The starting design was a 123-residue nanobody (VHH), modelled with its CDR3 loop lying against a DUF7455 domain-containing protein. Residues are numbered sequentially along each chain, not by an antibody scheme.

Target, possibly a single domain of that protein: MTTAVADRTLTAADRCDRCGAQAYVRVVLETSGGELLFCGHHARAVEATLRPQTSEWHDETSRLHEKAAVPAE

Starting nanobody: QVQLVESGGGLVQAGGSLRLSCAASGRTISGDIMAWFRQAPGKEREFVAAVDSGGSTYYADSVKGRFTISRDNAKNTVFLQMNSLKPEDTAVYYCAATPIIITTYIEEGFIYWGQGTQVTVSS

This is the structural model for those sequences.
Amino acid sequence: MTTAVADRTLTAADRCDRCGAQAYVRVVLETSGGELLFCGHHARAVEATLRPQTSEWHDETSRLHEKAAVPAE
Amino acid sequence: QVQLVESGGGLVQAGGSLRLSCAASGRTISGDIMAWFRQAPGKEREFVAAVDSGGSTYYADSVKGRFTISRDNAKNTVFLQMNSLKPEDTAVYYCAATPIIITTYIEEGFIYWGQGTQVTVSS
């Protein structure tokens, strides 16, 4: 279900902090509030280590594939 | 835009010394783990040294006792003092930074990377 358009929807101008490819994942670090952007590849590579230390994990990788399987129920 | 720019590389005789610098811009590194990695031709990039935000240092076994990592947070810069250089230390040296909490110093844990500086140690 598509709800309201988020203010911070990632676009082609948003670049992976690791490699510079288009970013599809945006995260906010819990301790600093710092933002990091990742392509799908680097998000997957770092997720196990990084996700437990984030306050926000915004994943738009479904825009490359079928819709994400984690609906707001 | 975050940039890490390495300098201080060059050609040196075996037994000699070099000091590498890595100047950061676009973010303050005081809260980051800073590290040096290196890559010799035809080999995988390998960990050399790290310094965490608290100032604790970590070294690969191959460089312990010869290399010293340090940081100057006021200048937003990290250094690698390399002494007793050997031909096997020949590589491109990369500065890296991560704001992520990590327990293993591997390439995948570091977010920001410099372009590298060549160090060549002649026999």

The binder's P99 rested on target L29 and L36, and its I100 on L36 and L50. Binder I101 lay against target Q53 and formed a backbone hydrogen bond with it. Further along CDR3, E107 made a salt bridge with target R18, I111 sat against target D17 and F38, and Y112 also met D17. Nothing was tested at the bench: all structures and effects on binding are model predictions.

The first mutant, F110G, was far less likely to bind than the starting design, by the model. Binder F110 had only grazed target R18, yet the mutant could not be placed reliably on the target. So faint a contact does not explain the loss; glycine may have loosened the loop.

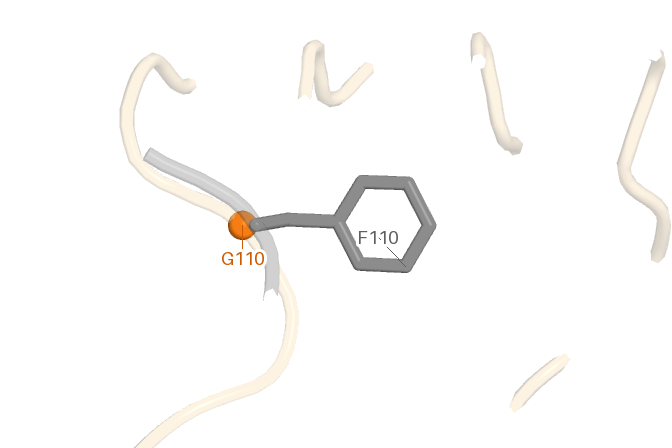
F110G overlaid on the earlier pose, with the old side chain gray and the new residue orange; target residues, blue in close-ups, are too distant to appear. The close-ups each come from a single predicted structure, whose polar contacts are dashed; only those that persist from model to model count as bonds in the text.

Y112N underperformed the starting design in silico by a wide margin. The binder's tyrosine had rested against target D17, whereas the asparagine mutant had no dependable binding position. A small amide probably could not replace the ring's broad surface.

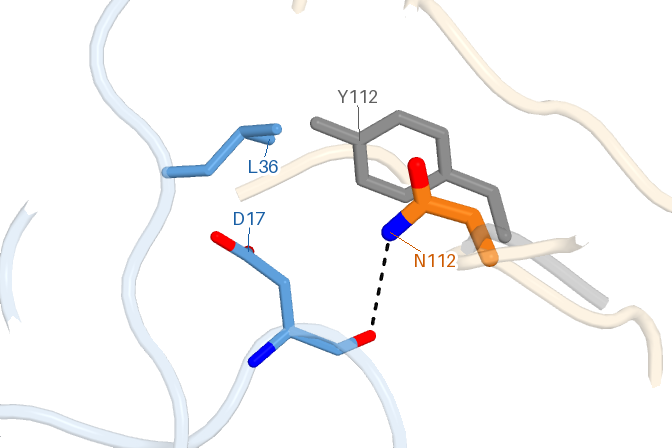
Y112N with target D17 and L36.

With I111A, predicted binding was much weaker. Binder I111 had touched target D17 and the strand residue F38, and cutting it back to a methyl group left the complex poorly defined. The isoleucine likely filled space that alanine could not reach.

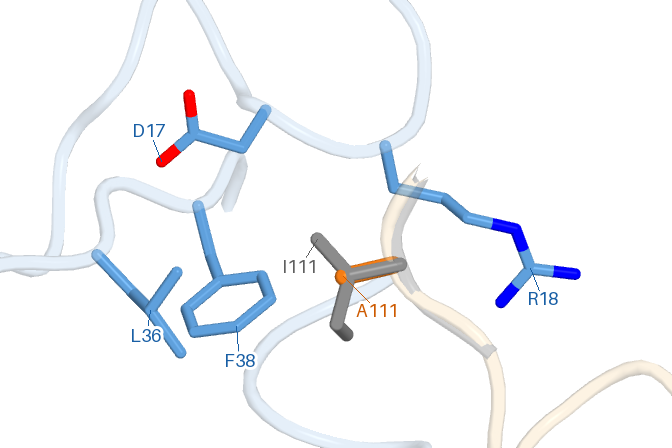
I111A overlaid on the earlier pose, with target D17, R18, L36 and F38.

E107W and I111L together ranked far worse, and the model found no trustworthy arrangement. Tryptophan removed the charge that paired with target R18, while leucine moved the branch point of the side chain facing target D17 and F38. Either could have been responsible.

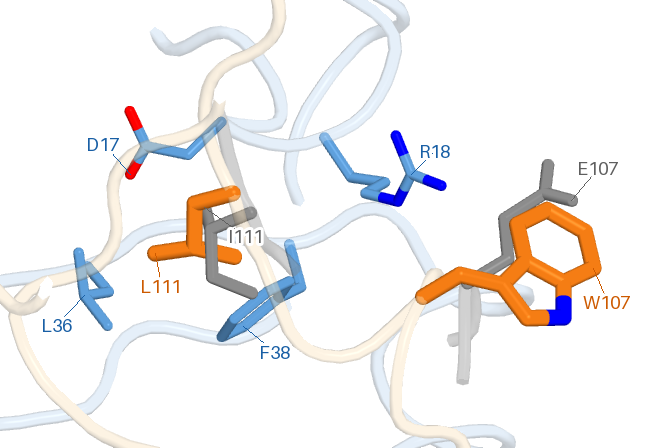
E107W and I111L with target D17, R18, L36 and F38.

The pair I101L and F110H was predicted to be very harmful. Binder I101 had engaged target Q53 and F110 had brushed R18, but the mutant's placement was uncertain. Leucine can in principle make the same backbone bond, so altered side-chain shape or the more polar histidine ring may have mattered.

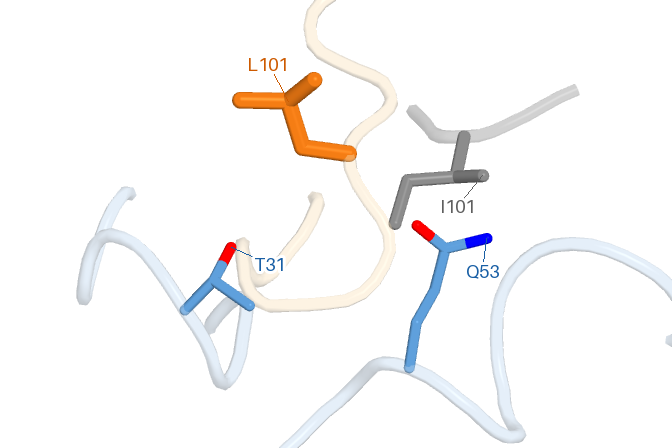
I101L overlaid on the earlier pose, with target T31 and Q53.

T104E with I106P outperformed the starting design in silico and became the current lead. Neither binder position contacted the target consistently before or after, so contacts do not explain the gain. Proline may have stiffened CDR3, or glutamate may have suited a solvent-facing position.

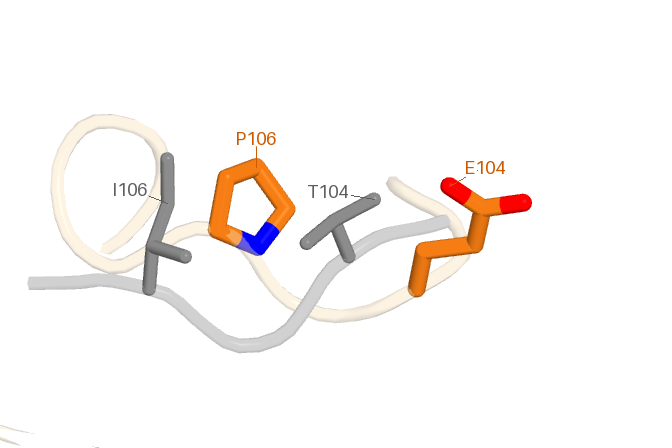
T104E and I106P, with no target residue near enough to be drawn.

Adding I101R and I102L made predicted binding stronger, and both were carried into the current lead. Binder R101 kept the backbone hydrogen bond to target Q53 and added a hydrogen bond to T31, plausibly through its long, polar side chain. L102, like the isoleucine before it, only skimmed target T49. The new bond may have helped, but neither mutation was tested alone.

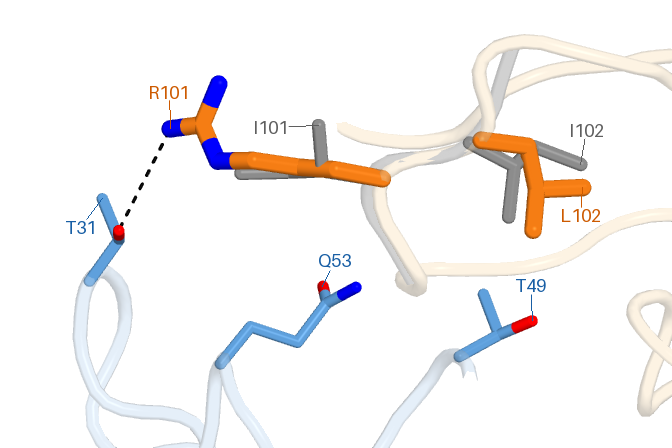
I101R and I102L with target T31, T49 and Q53.

P99L combined with I111Y ranked far below the current lead and gave no reliable complex. Binder P99 had met target L29 and L36, and I111 had met D17 and F38. Both replacements were larger and may have crowded these strands, while losing proline also freed the backbone.

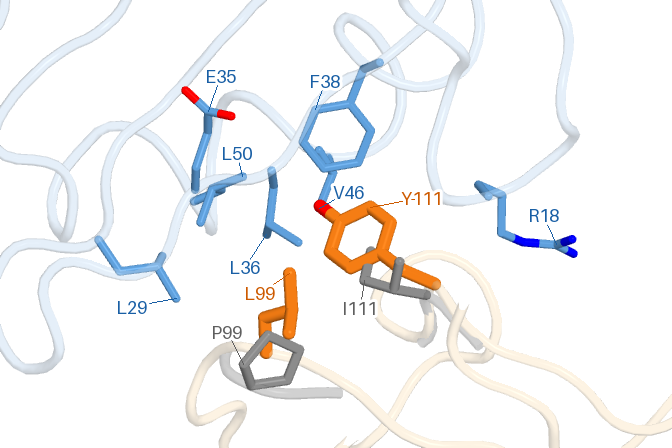
P99L and I111Y overlaid on the earlier pose, with target residues including R18, L29, L36 and F38.

The mutant carrying I100Y and I111S was much less likely to bind, by the model, and its position was unresolved. Tyrosine put a bulky ring where binder I100 had fitted against target L36 and L50, and serine put a small hydroxyl group where I111 had covered F38. Either could have spoiled the hydrophobic fit.

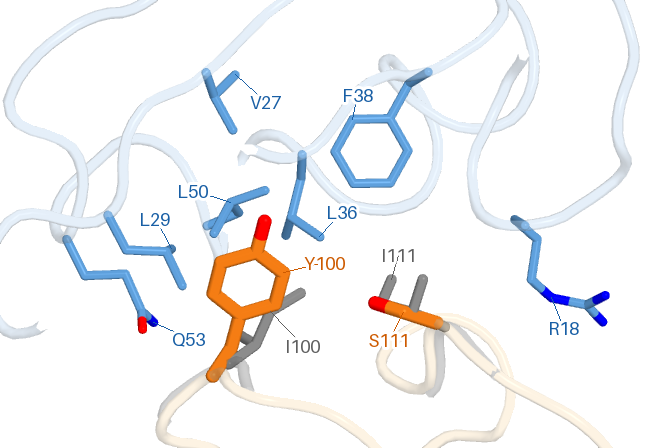
I100Y and I111S overlaid on the earlier pose, with target residues including L36, F38, L50 and Q53.

L102F with I111V underperformed heavily in silico. The mutant still had a defined interface: binder F102 made fuller contact with target T49, and V111 touched L36 as well as D17 and F38. However, the hydrogen bonds from binder R101 to target T31 and from the F110 backbone to target R18, both present in the current lead, disappeared. The added nonpolar contact may have come at the cost of polar pairing elsewhere.

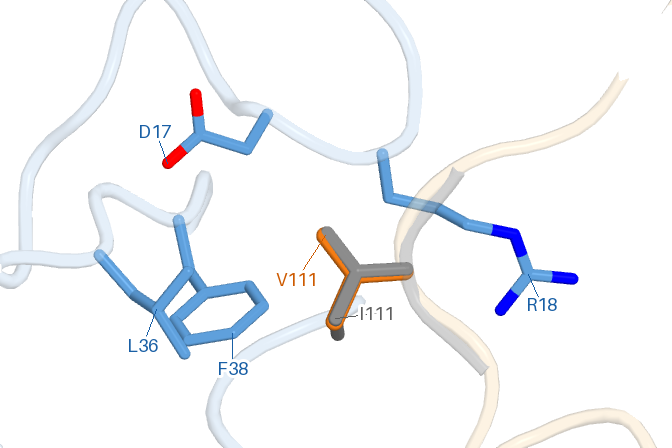
I111V with target D17, R18, L36 and F38.

Predicted binding fell sharply with F110L and Y112D, which left no credible placement. In the current lead, binder F110 bonded to target R18 through its backbone, and Y112 lightly touched D17 and L36. Both aromatic rings were removed, and the new aspartate may have been repelled by target D17.

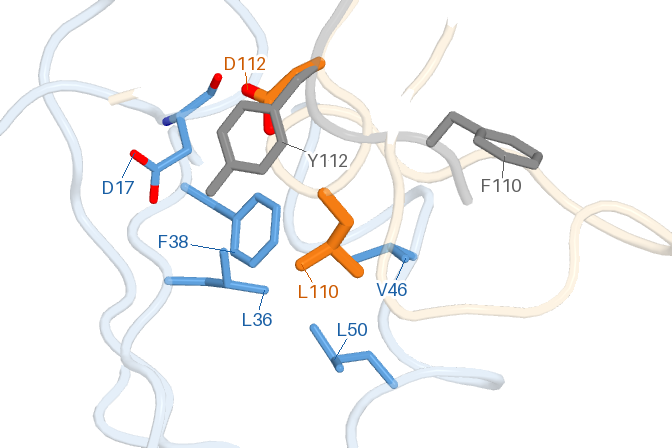
F110L and Y112D overlaid on the earlier pose, with target residues including D17, L36 and F38.

L102H and Y112R were jointly predicted to be very harmful. The original binder residues had made only glancing contacts, L102 with target T49 and Y112 with D17 and L36, and the mutant could not be positioned with confidence. Arginine might have been expected to pair with D17, but the opposite charge did not rescue this combination.

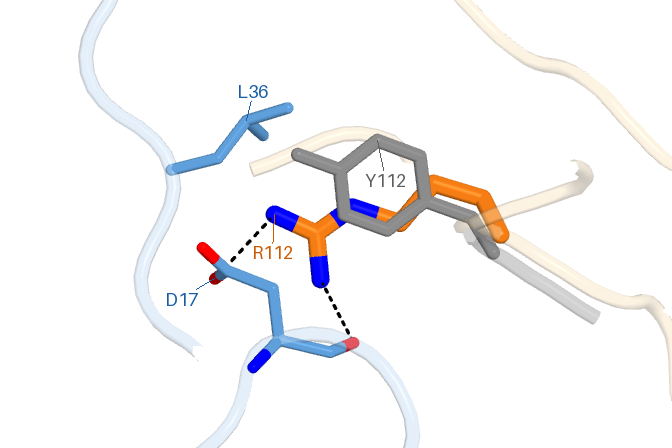
Y112R with target D17 and L36.

L102I with I111F ranked far worse, with no well-defined complex. L102I merely restored the starting residue beside target T49, so the likelier cause was a phenylalanine too bulky for the space by target D17 and F38, although it was not tested alone.

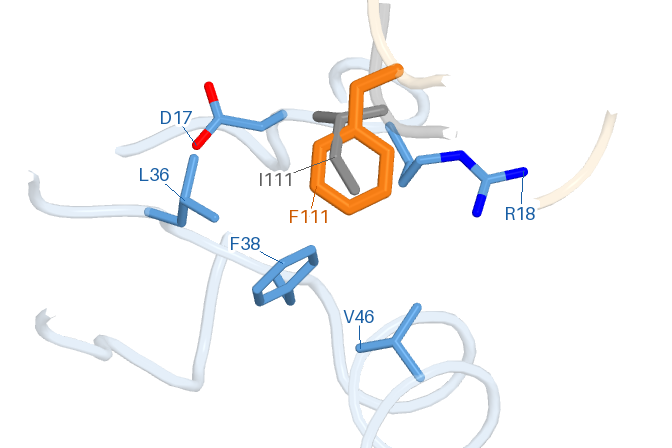
I111F with target D17, R18, L36, F38 and V46.

G109L outperformed the current lead in silico and replaced it. Binder G109 had scarcely reached target V46, whereas leucine lay against both V46 and T49 on the target helix. Binder I100 also gained contact with V46, while the F110 backbone bond to target R18 was lost. Covering the helix's nonpolar surface apparently outweighed that loss.

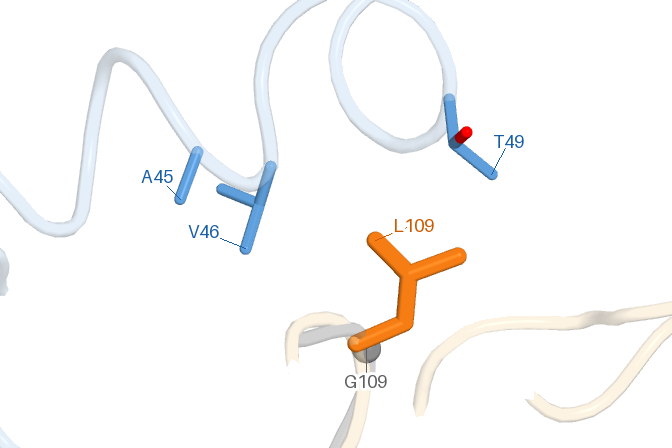
G109L with target A45, V46 and T49.

I100E together with L109D made predicted binding far weaker and the binding position uncertain. Binder I100 had contacted target V46 and L50, and L109 had contacted V46 and T49. Burying carboxylates against this largely hydrophobic patch would probably cost them their water without offering a charged partner.

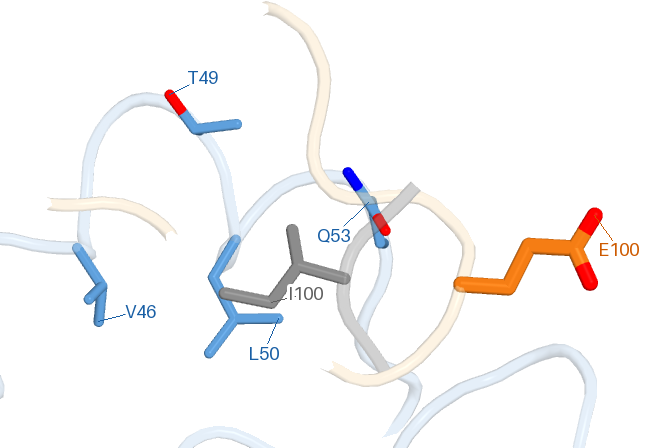
I100E overlaid on the earlier pose, with target V46, T49, L50 and Q53.

R101S with L109I was much less likely to bind than the current lead, by the model. Binder S101 retained the backbone bond to target Q53, and I109 still met V46 and T49, while binder I100 shifted from target V46 to L36. These modest changes do not clearly explain so large a drop; arginine's reach or leucine's shape may have been important.

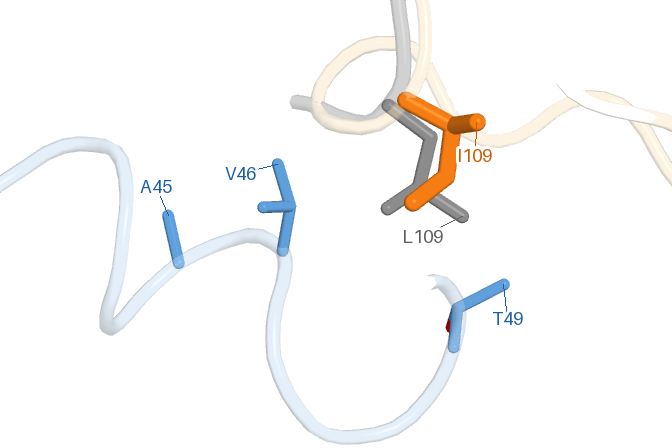
L109I with target A45, V46 and T49.

P99W underperformed severely in silico, and no dependable complex emerged. Binder P99 had nestled against target L29 and L36. Tryptophan was probably too large for that site, and it also lacked proline's restraint on the backbone.

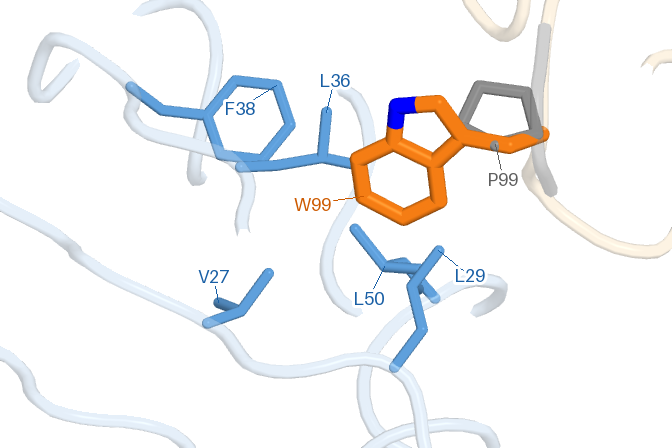
P99W overlaid on the earlier pose, with target V27, L29, L36, F38 and L50.

I111D was predicted to be highly harmful, leaving the binder without a reliable placement. It replaced the hydrophobic side chain touching target D17 and F38 with a negative charge, which likely suited neither the neighboring acid nor the aromatic ring.

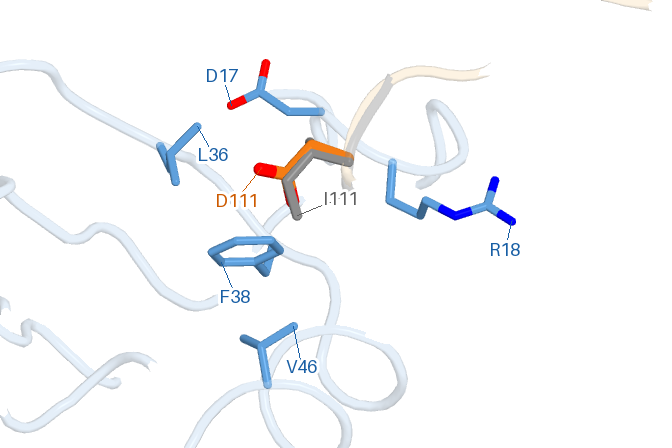
I111D overlaid on the earlier pose, with target D17, R18, L36, F38 and V46.

The best design overall carried I101R, I102L, T104E, I106P and G109L. It ranked far better than the starting design, and its interface was predicted with confidence.

Final nanobody: QVQLVESGGGLVQAGGSLRLSCAASGRTISGDIMAWFRQAPGKEREFVAAVDSGGSTYYADSVKGRFTISRDNAKNTVFLQMNSLKPEDTAVYYCAATPIRLTEYPEELFIYWGQGTQVTVSS

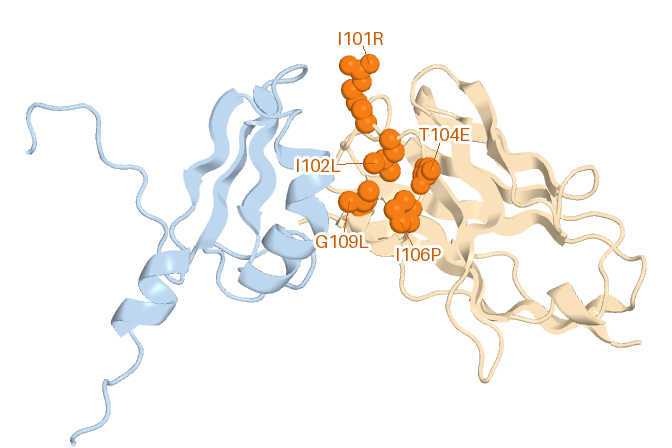
The final complex, with the target pale blue, the binder pale orange and the side chains that differ from the start as orange spheres.

The predictions favor a closely fitted hydrophobic CDR3 surface against this target's strands and helix. That means a compact proline at binder position 99 against target L29 and L36, isoleucine at 100 against V46 and L50, leucine at 109 against V46 and T49, and isoleucine at 111 against D17 and F38. At the edges, binder R101 supplied a backbone hydrogen bond to target Q53, and framework W113 lay against target R18. The earlier E107 salt bridge and the bond from R101 to target T31 were not among the final contacts.

The model also favors keeping the binder's aromatic F110 and Y112, despite their limited contacts, and retaining E104 and P106 as a pair. It disfavors a bulky residue at 99, acidic residues on the hydrophobic face, and shrinking I111. Every mutant that altered I111 ranked far worse, even with a similar side chain, although most carried a second mutation. The predicted preference is therefore for nonpolar side chains of a matching size and shape, with greater bulk or hydrophobicity alone being insufficient.